Side-chain substitutions in a minibinder against an Hsp90 ATPase activator homologue

The starting design was a 76-residue minibinder that lay against its target through an acidic N-terminal loop and three helices. The target was an Activator of Hsp90 ATPase homologue 1/2-like C-terminal domain-containing protein from the Bacteroidota/Chlorobiota group.

Target sequence: MKSNLQFDFQVDKETNTVKVQREFAADLDLTWDAWTKPEILDQWWAPKPYKTVTKSMDFREGGMWLYYMISPEGDKHWCKNDYQTIHTKQNYSALDAFCDENGTTNTAMPRTLWTNTFTEQTADKTLVSIVAKYDSLADLEKVIEMGFKEGFTMALGNLDEVLANSK

Starting design: DDDDDDDDLTEEELIERMARKADRLLERVLREVDEIGGELAERARREIRRAESARRTGYFFFIVLLQQVLVRFVRR

A model of the two together, with the target as the first chain:
Amino acid sequence: MKSNLQFDFQVDKETNTVKVQREFAADLDLTWDAWTKPEILDQWWAPKPYKTVTKSMDFREGGMWLYYMISPEGDKHWCKNDYQTIHTKQNYSALDAFCDENGTTNTAMPRTLWTNTFTEQTADKTLVSIVAKYDSLADLEKVIEMGFKEGFTMALGNLDEVLANSK
Amino acid sequence: DDDDDDDDLTEEELIERMARKADRLLERVLREVDEIGGELAERARREIRRAESARRTGYFFFIVLLQQVLVRFVRR
Repeated sequence: MKSNLQFDFQVDKETNTVKVQREFAADLDLTWDAWTKPEILDQWWAPKPYKTVTKSMDFREGGMWLYYMISPEGDKHWCKNDYQTIHTKQNYSALDAFCDENGTTNTAMPRTLWTNTFTEQTADKTLVSIVAKYDSLADLEKVIEMGFKEGFTMALGNLDEVLANSK
Repeated sequence: DDDDDDDDLTEEELIERMARKADRLLERVLREVDEIGGELAERARREIRRAESARRTGYFFFIVLLQQVLVRFVRR
């Protein structure tokens, strides 16, 4: 059966945020790497049956992660993260977007400001605290209707599988 | 007996929730497209049919594509 790893997903309509608390059975270094190394992100970031393929990743303040999620039929959906602040193995922030293959933002879709914080719980457990902020309540409601909760929950479960297999 | 805490949902339950969201959105999109009428509505219906393969693979990007139809053809 599953371990008793913490998971809480809250929608706060007053601040236009989604707040996630998710514990992982991995140390701080590996958990940080799971968000910051493309070879690990490619294994878990997309909800099944999609796979993530990184085109380029420059993990630094002002850098960009440009990638796509690809269906089994070969349909590509381009996305990016524009990195803002980075405090190595503590927290980072990034502004995401749906985009084209060149990283040009699709302005018809909401953007998310991610702030991800990594906290050691034990030598082999790490808590990731995620705040996803939207420009408006309408944008927040749109991404919830798009299935953000369901998709992201599936992706976090993919990471559990990746971490279990790295032992 | 369903758990009150959504963090215990199985992958199958998450897929079922996504499927229901997709069905509700599709119904709304088709209704709004029908109210536009004319050639713009026919173009929108064509885009919805093109999106249908995403529905079979998984619901996340089918929902994304339907939202794009709303923006492009219904709500600007």

The binder's loop reached target F7 and K149, helix 1 ran along target E150, T153 and M154, and helix 2 touched target S71 to E73. Helix 3 covered a largely hydrophobic target surface that included Y50, F98, M109 and M146. All structures and binding effects were computed predictions, presumably reasonable but never measured. Each design was compared with its parent, the best design up to that point.

1. Substitutions D7V and F61L together lowered predicted affinity. Binder V7 added target F9 to its packing on F7, whereas L61 kept target Y50 and H77 but lost M69. The aromatic ring may have filled that site better, although neither substitution was tested alone.

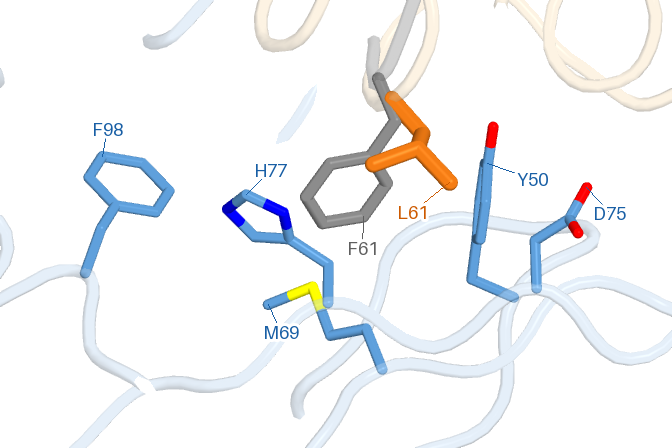
F61L near target Y50, M69, H77 and F98, with the old side chain gray, the new one orange and target residues blue. Only one of the repeated predictions is pictured each time, with dashes for its possible hydrogen bonds; the text counts only contacts that most of the models share.

2. F60S was worth a look because it impaired modelled binding. Binder F60 had only grazed target M146 and G147, yet the serine variant could not be placed reliably. Such light contacts did not explain the loss; perhaps the ring supported the binder's own fold.

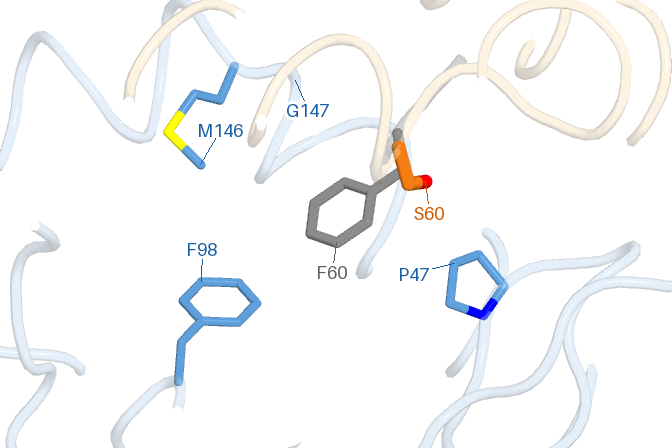
F60S near target P47, F98, M146 and G147.

3. Against the target, the Q67Y variant was predicted to perform on par with the parent, which was retained. The tyrosine kept the glutamine's packing on target M146 and added K142, but binder V71 lost target A108, possibly cancelling the gain.

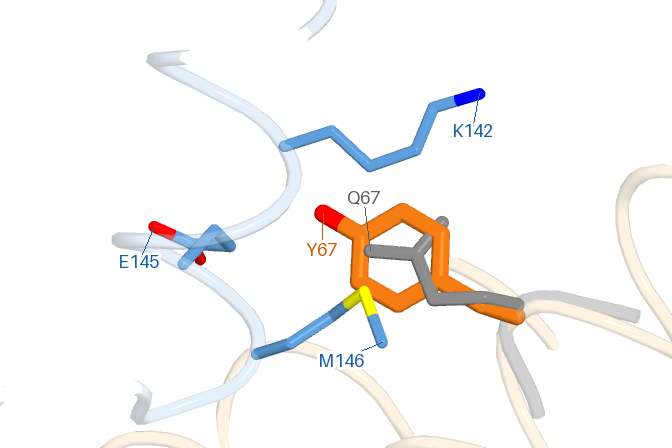
Q67Y beside target K142, E145 and M146.

4. After D7I and E11K, predicted binding deteriorated. Isoleucine packed on target F7 as aspartate had. Binder E11 had brushed target K48 and M154, while K11 found no stable partner, perhaps repelled by K48. Binder K21 also lost its hydrogen bond to the target's I144 backbone.

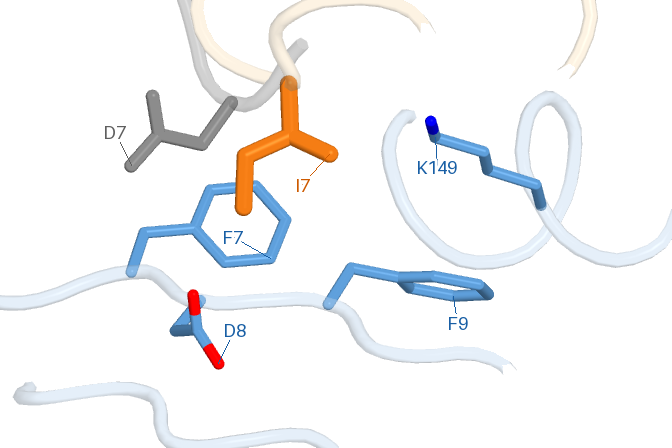
D7I near target F7, D8, F9 and K149.

5. Consider R17H with T57S, which worsened computed binding. Histidine still packed on target E150 but lacked the arginine's salt bridge, and serine kept the hydrogen bond to target E73 while losing S71 and P72. A new salt bridge from binder K21 to target E150 apparently did not compensate.

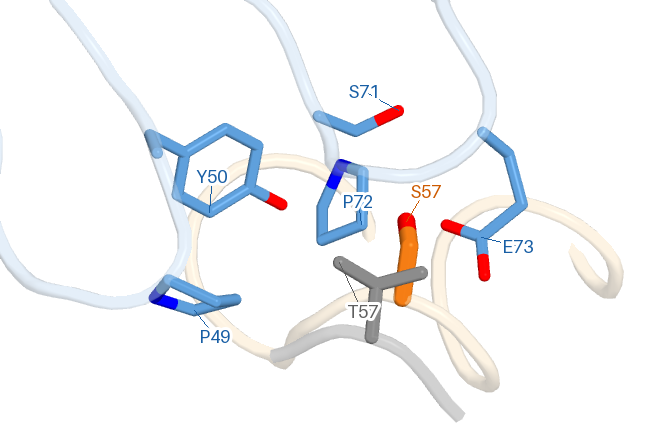
T57S beside target S71, P72 and E73.

6. The effect of L14S was to lower predicted affinity. Leucine had rested on target E150, T153 and M154, and with serine no dependable binding arrangement emerged. A small polar group probably could not replace the nonpolar cover that leucine gave this target helix.

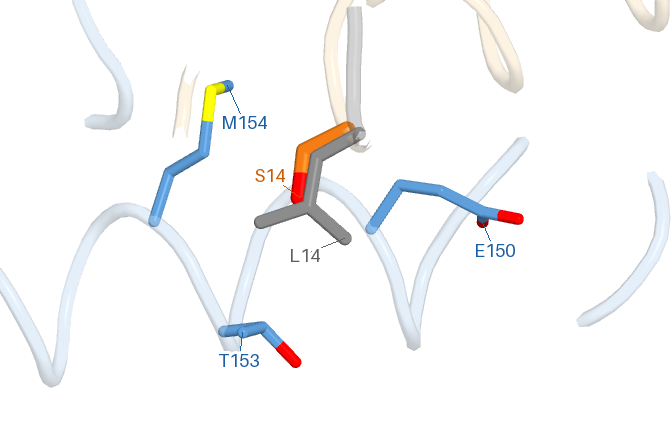
L14S facing target E150, T153 and M154.

7. Q67M merited attention because it improved modelled binding, and this design became the parent. Where glutamine had packed only on target M146, methionine also reached K142 and E145, and binder E11 gained packing on target K48. A flexible nonpolar chain plausibly suited both the target methionine and the aliphatic stems of its charged neighbours.

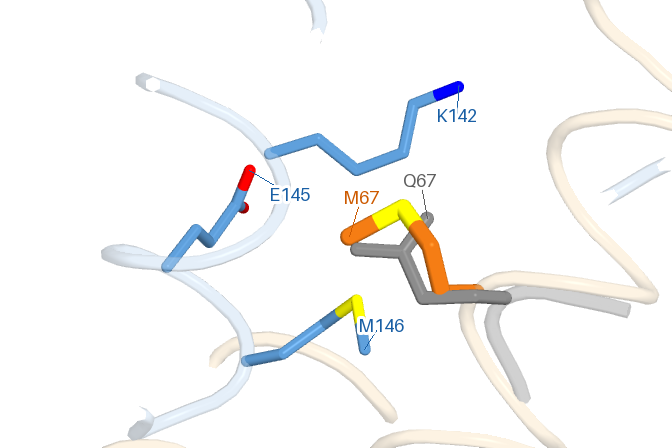
Q67M beside target K142, E145 and M146.

8. The V64I variant was predicted to perform worse than its parent. Both side chains packed on target F98 and M146, so the contacts offered no explanation. The extra carbon may have crowded a site that valine already filled.

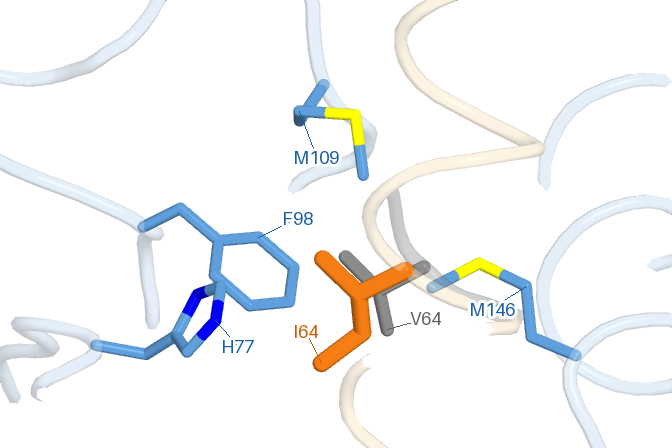
V64I among target H77, F98, M109 and M146.

9. Following D7T, T57S and I63L, predicted binding improved, and all three were carried forward. Binder T7 packed on target D8 as well as F7, S57 traded packing on target P72 and E73 for a hydrogen bond to E73, and L63 stayed on target M146. Elsewhere, binder L25 reached target E145 and binder F61 gained a backbone hydrogen bond to target Y50, although binder E11 approached the like-charged target E161. T57S had also appeared in a poorer design, so its own contribution remained unclear.

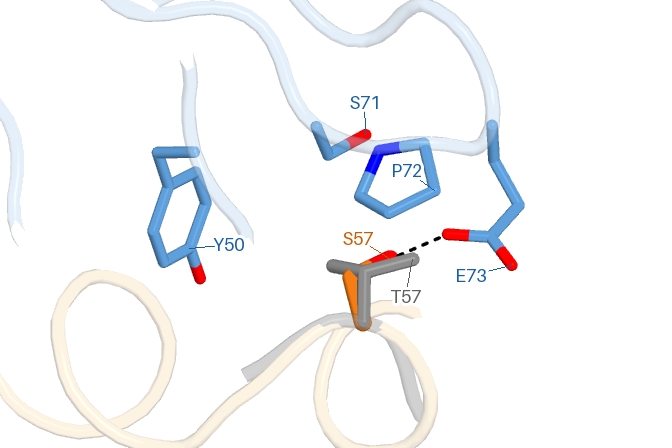
T57S near target Y50, S71, P72 and E73.

10. Consider D6V with E11N, which strengthened computed binding and gave the next parent. Binder D6 had by then scarcely met target K149, whereas valine packed on both K149 and F9. Asparagine packed on target M154, giving up the glutamate's salt bridge to target K48 but escaping its proximity to E161. Binder D2 and D4 gained backbone hydrogen bonds to target K149, suggesting a better-seated loop.

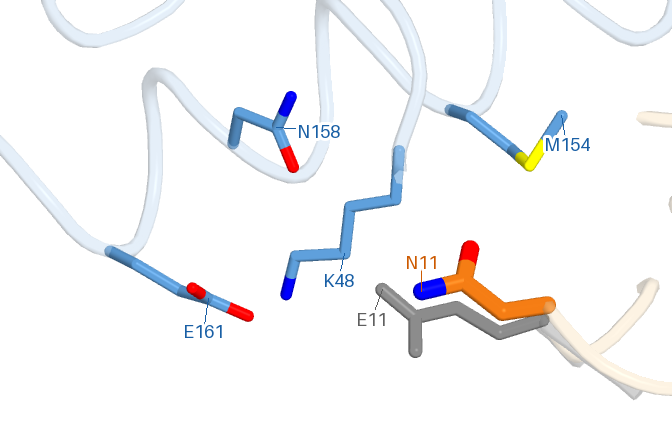
E11N near target K48, M154, N158 and E161.

11. Together, S57N, F62W and Q68K reduced expected affinity. Binder N57 kept the hydrogen bond to target E73 and added packing, while W62 made no lasting contact where phenylalanine had skimmed target Y50. Binder K68 stayed on target M109 but lost the hydrogen bond to N106. That loss, or that of the backbone bond from binder F61 to target Y50, may have mattered.

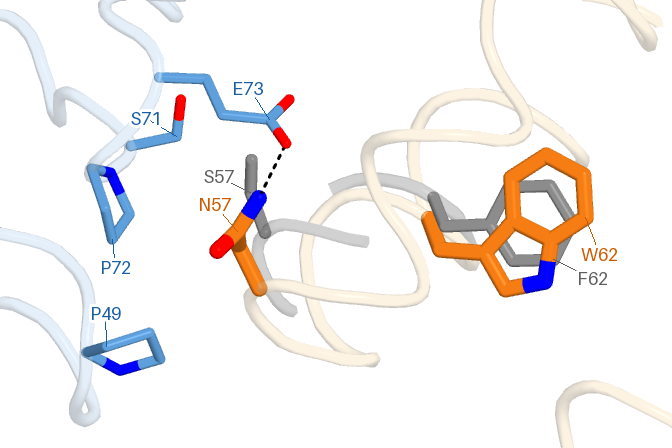
S57N and F62W with target P49, S71, P72 and E73.

12. The pair G58Y and V64Y was of interest because it severely impaired modelled binding. Binder Y58 packed on target Y50 and S71 in place of the glycine's backbone hydrogen bond to Y50. Binder Y64 retained target F98 and M146 and added M109 and a hydrogen bond to N106. Despite these additions, the rings may have strained a glycine-dependent turn or overfilled the valine's site.

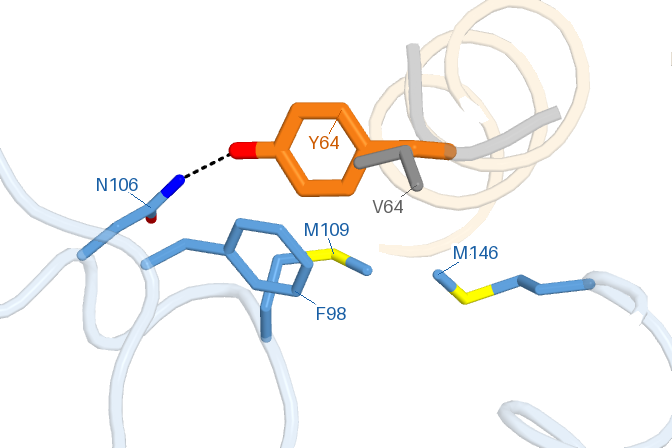
V64Y among target F98, N106, M109 and M146.

13. The variant carrying S57A, F60H and M67E was predicted to perform far worse than the parent. Alanine lost the hydrogen bond to target E73, while histidine remained on target P47. Glutamate kept target K142 and M146 but lost M109 and E145, whose negative charge may have repelled it. The backbone bond from binder G58 to target Y50 also disappeared.

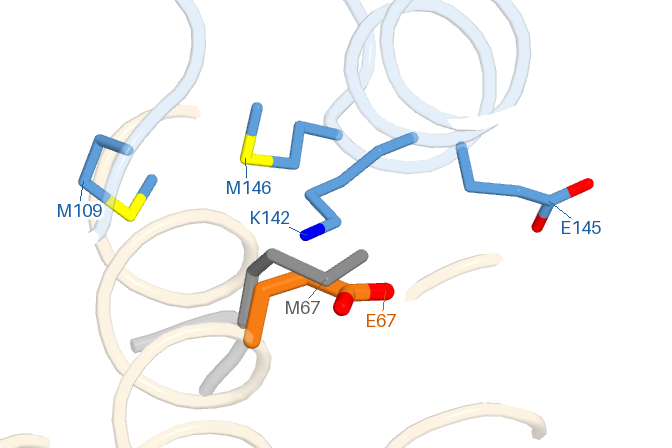
M67E beside target M109, K142, E145 and M146.

14. After S57Y and M67W, predicted binding deteriorated sharply. Tyrosine still hydrogen-bonded to target E73 and added packing on P49, P72 and E73, but tryptophan lost the methionine's contact with target E145. Binder G58 and F61 both lost their backbone bonds to target Y50, suggesting that the added bulk displaced this segment.

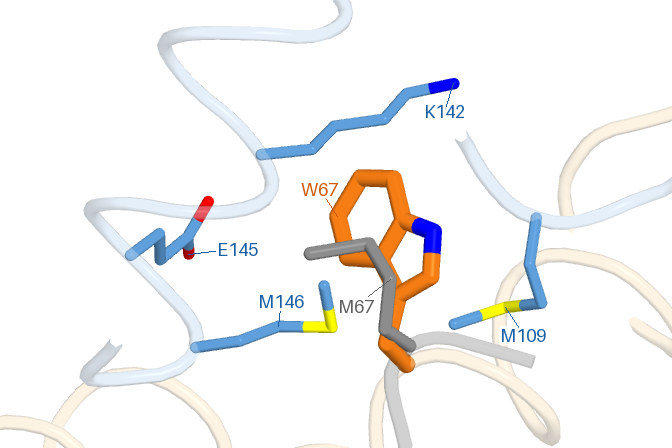
M67W beside target M109, K142, E145 and M146.

15. Consider V6D, L14F and M67Y, which greatly weakened computed binding. In the parent, these positions had packed around target F9, M154 and M146, respectively. The variant had no trustworthy placement, so the damage could not be traced to a particular contact, although tyrosine at binder position 67 had earlier only matched glutamine.

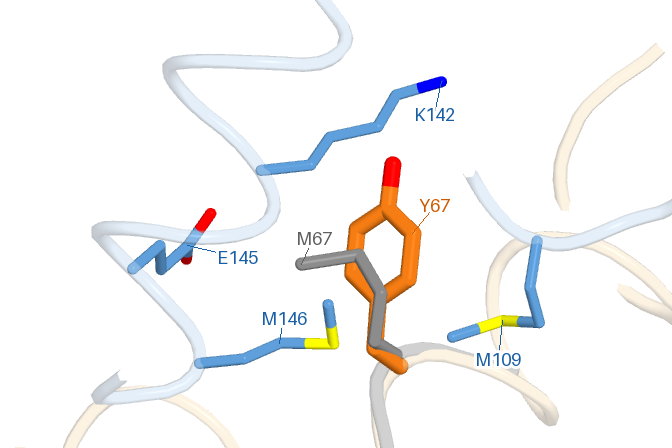
M67Y beside target M109, K142, E145 and M146.

16. The joint effect of M18G and Q68A was a large fall in predicted affinity. Packing on target E150 and M109, respectively, dwindled to marginal contact, and the hydrogen bond to target N106 vanished. Glycine may also have destabilised binder helix 1.

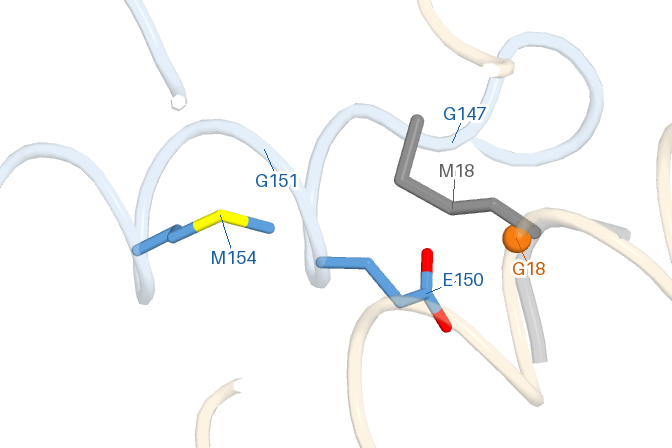
M18G near target G147, E150, G151 and M154.

The best design overall was design 10, which carried D6V, D7T, E11N, T57S, I63L and Q67M. It was predicted to bind far better than the starting design, and its interface was modelled with confidence.

Final design: DDDDDVTDLTNEELIERMARKADRLLERVLREVDEIGGELAERARREIRRAESARRSGYFFFLVLLMQVLVRFVRR

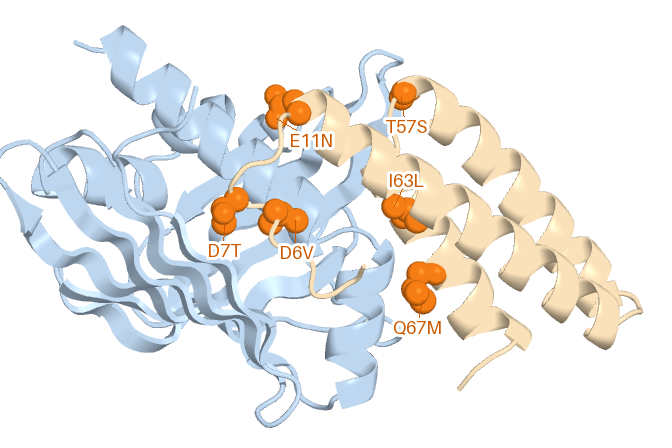
The final complex, with the target pale blue, the binder pale orange and side chains that differ from the start as orange spheres.

The predictions favoured a closely fitted hydrophobic face on binder helix 3: a compact valine at 64 against target F98 and M146, a flexible methionine at 67 across target M109, K142, E145 and M146, and phenylalanine at 60. On helix 1, they favoured leucine at 14 against target E150, T153 and M154.

Less directly, designs with combined substitutions supported binder F61 on target Y50, M69 and H77, binder R17 and M18 on target E150, and uncharged V6, T7 and N11 near the binder's N-terminus. They also favoured keeping hydrogen bonds from binder S57 to target E73, from binder Q68 to target N106, and from the backbone of binder G58 and F61 to target Y50. The predictions argued against serine at binder positions 14 and 60, against enlarging V64 and, in combination with other changes, against a bulky residue at 58, glutamate or tryptophan at 67, and trimming M18 and Q68.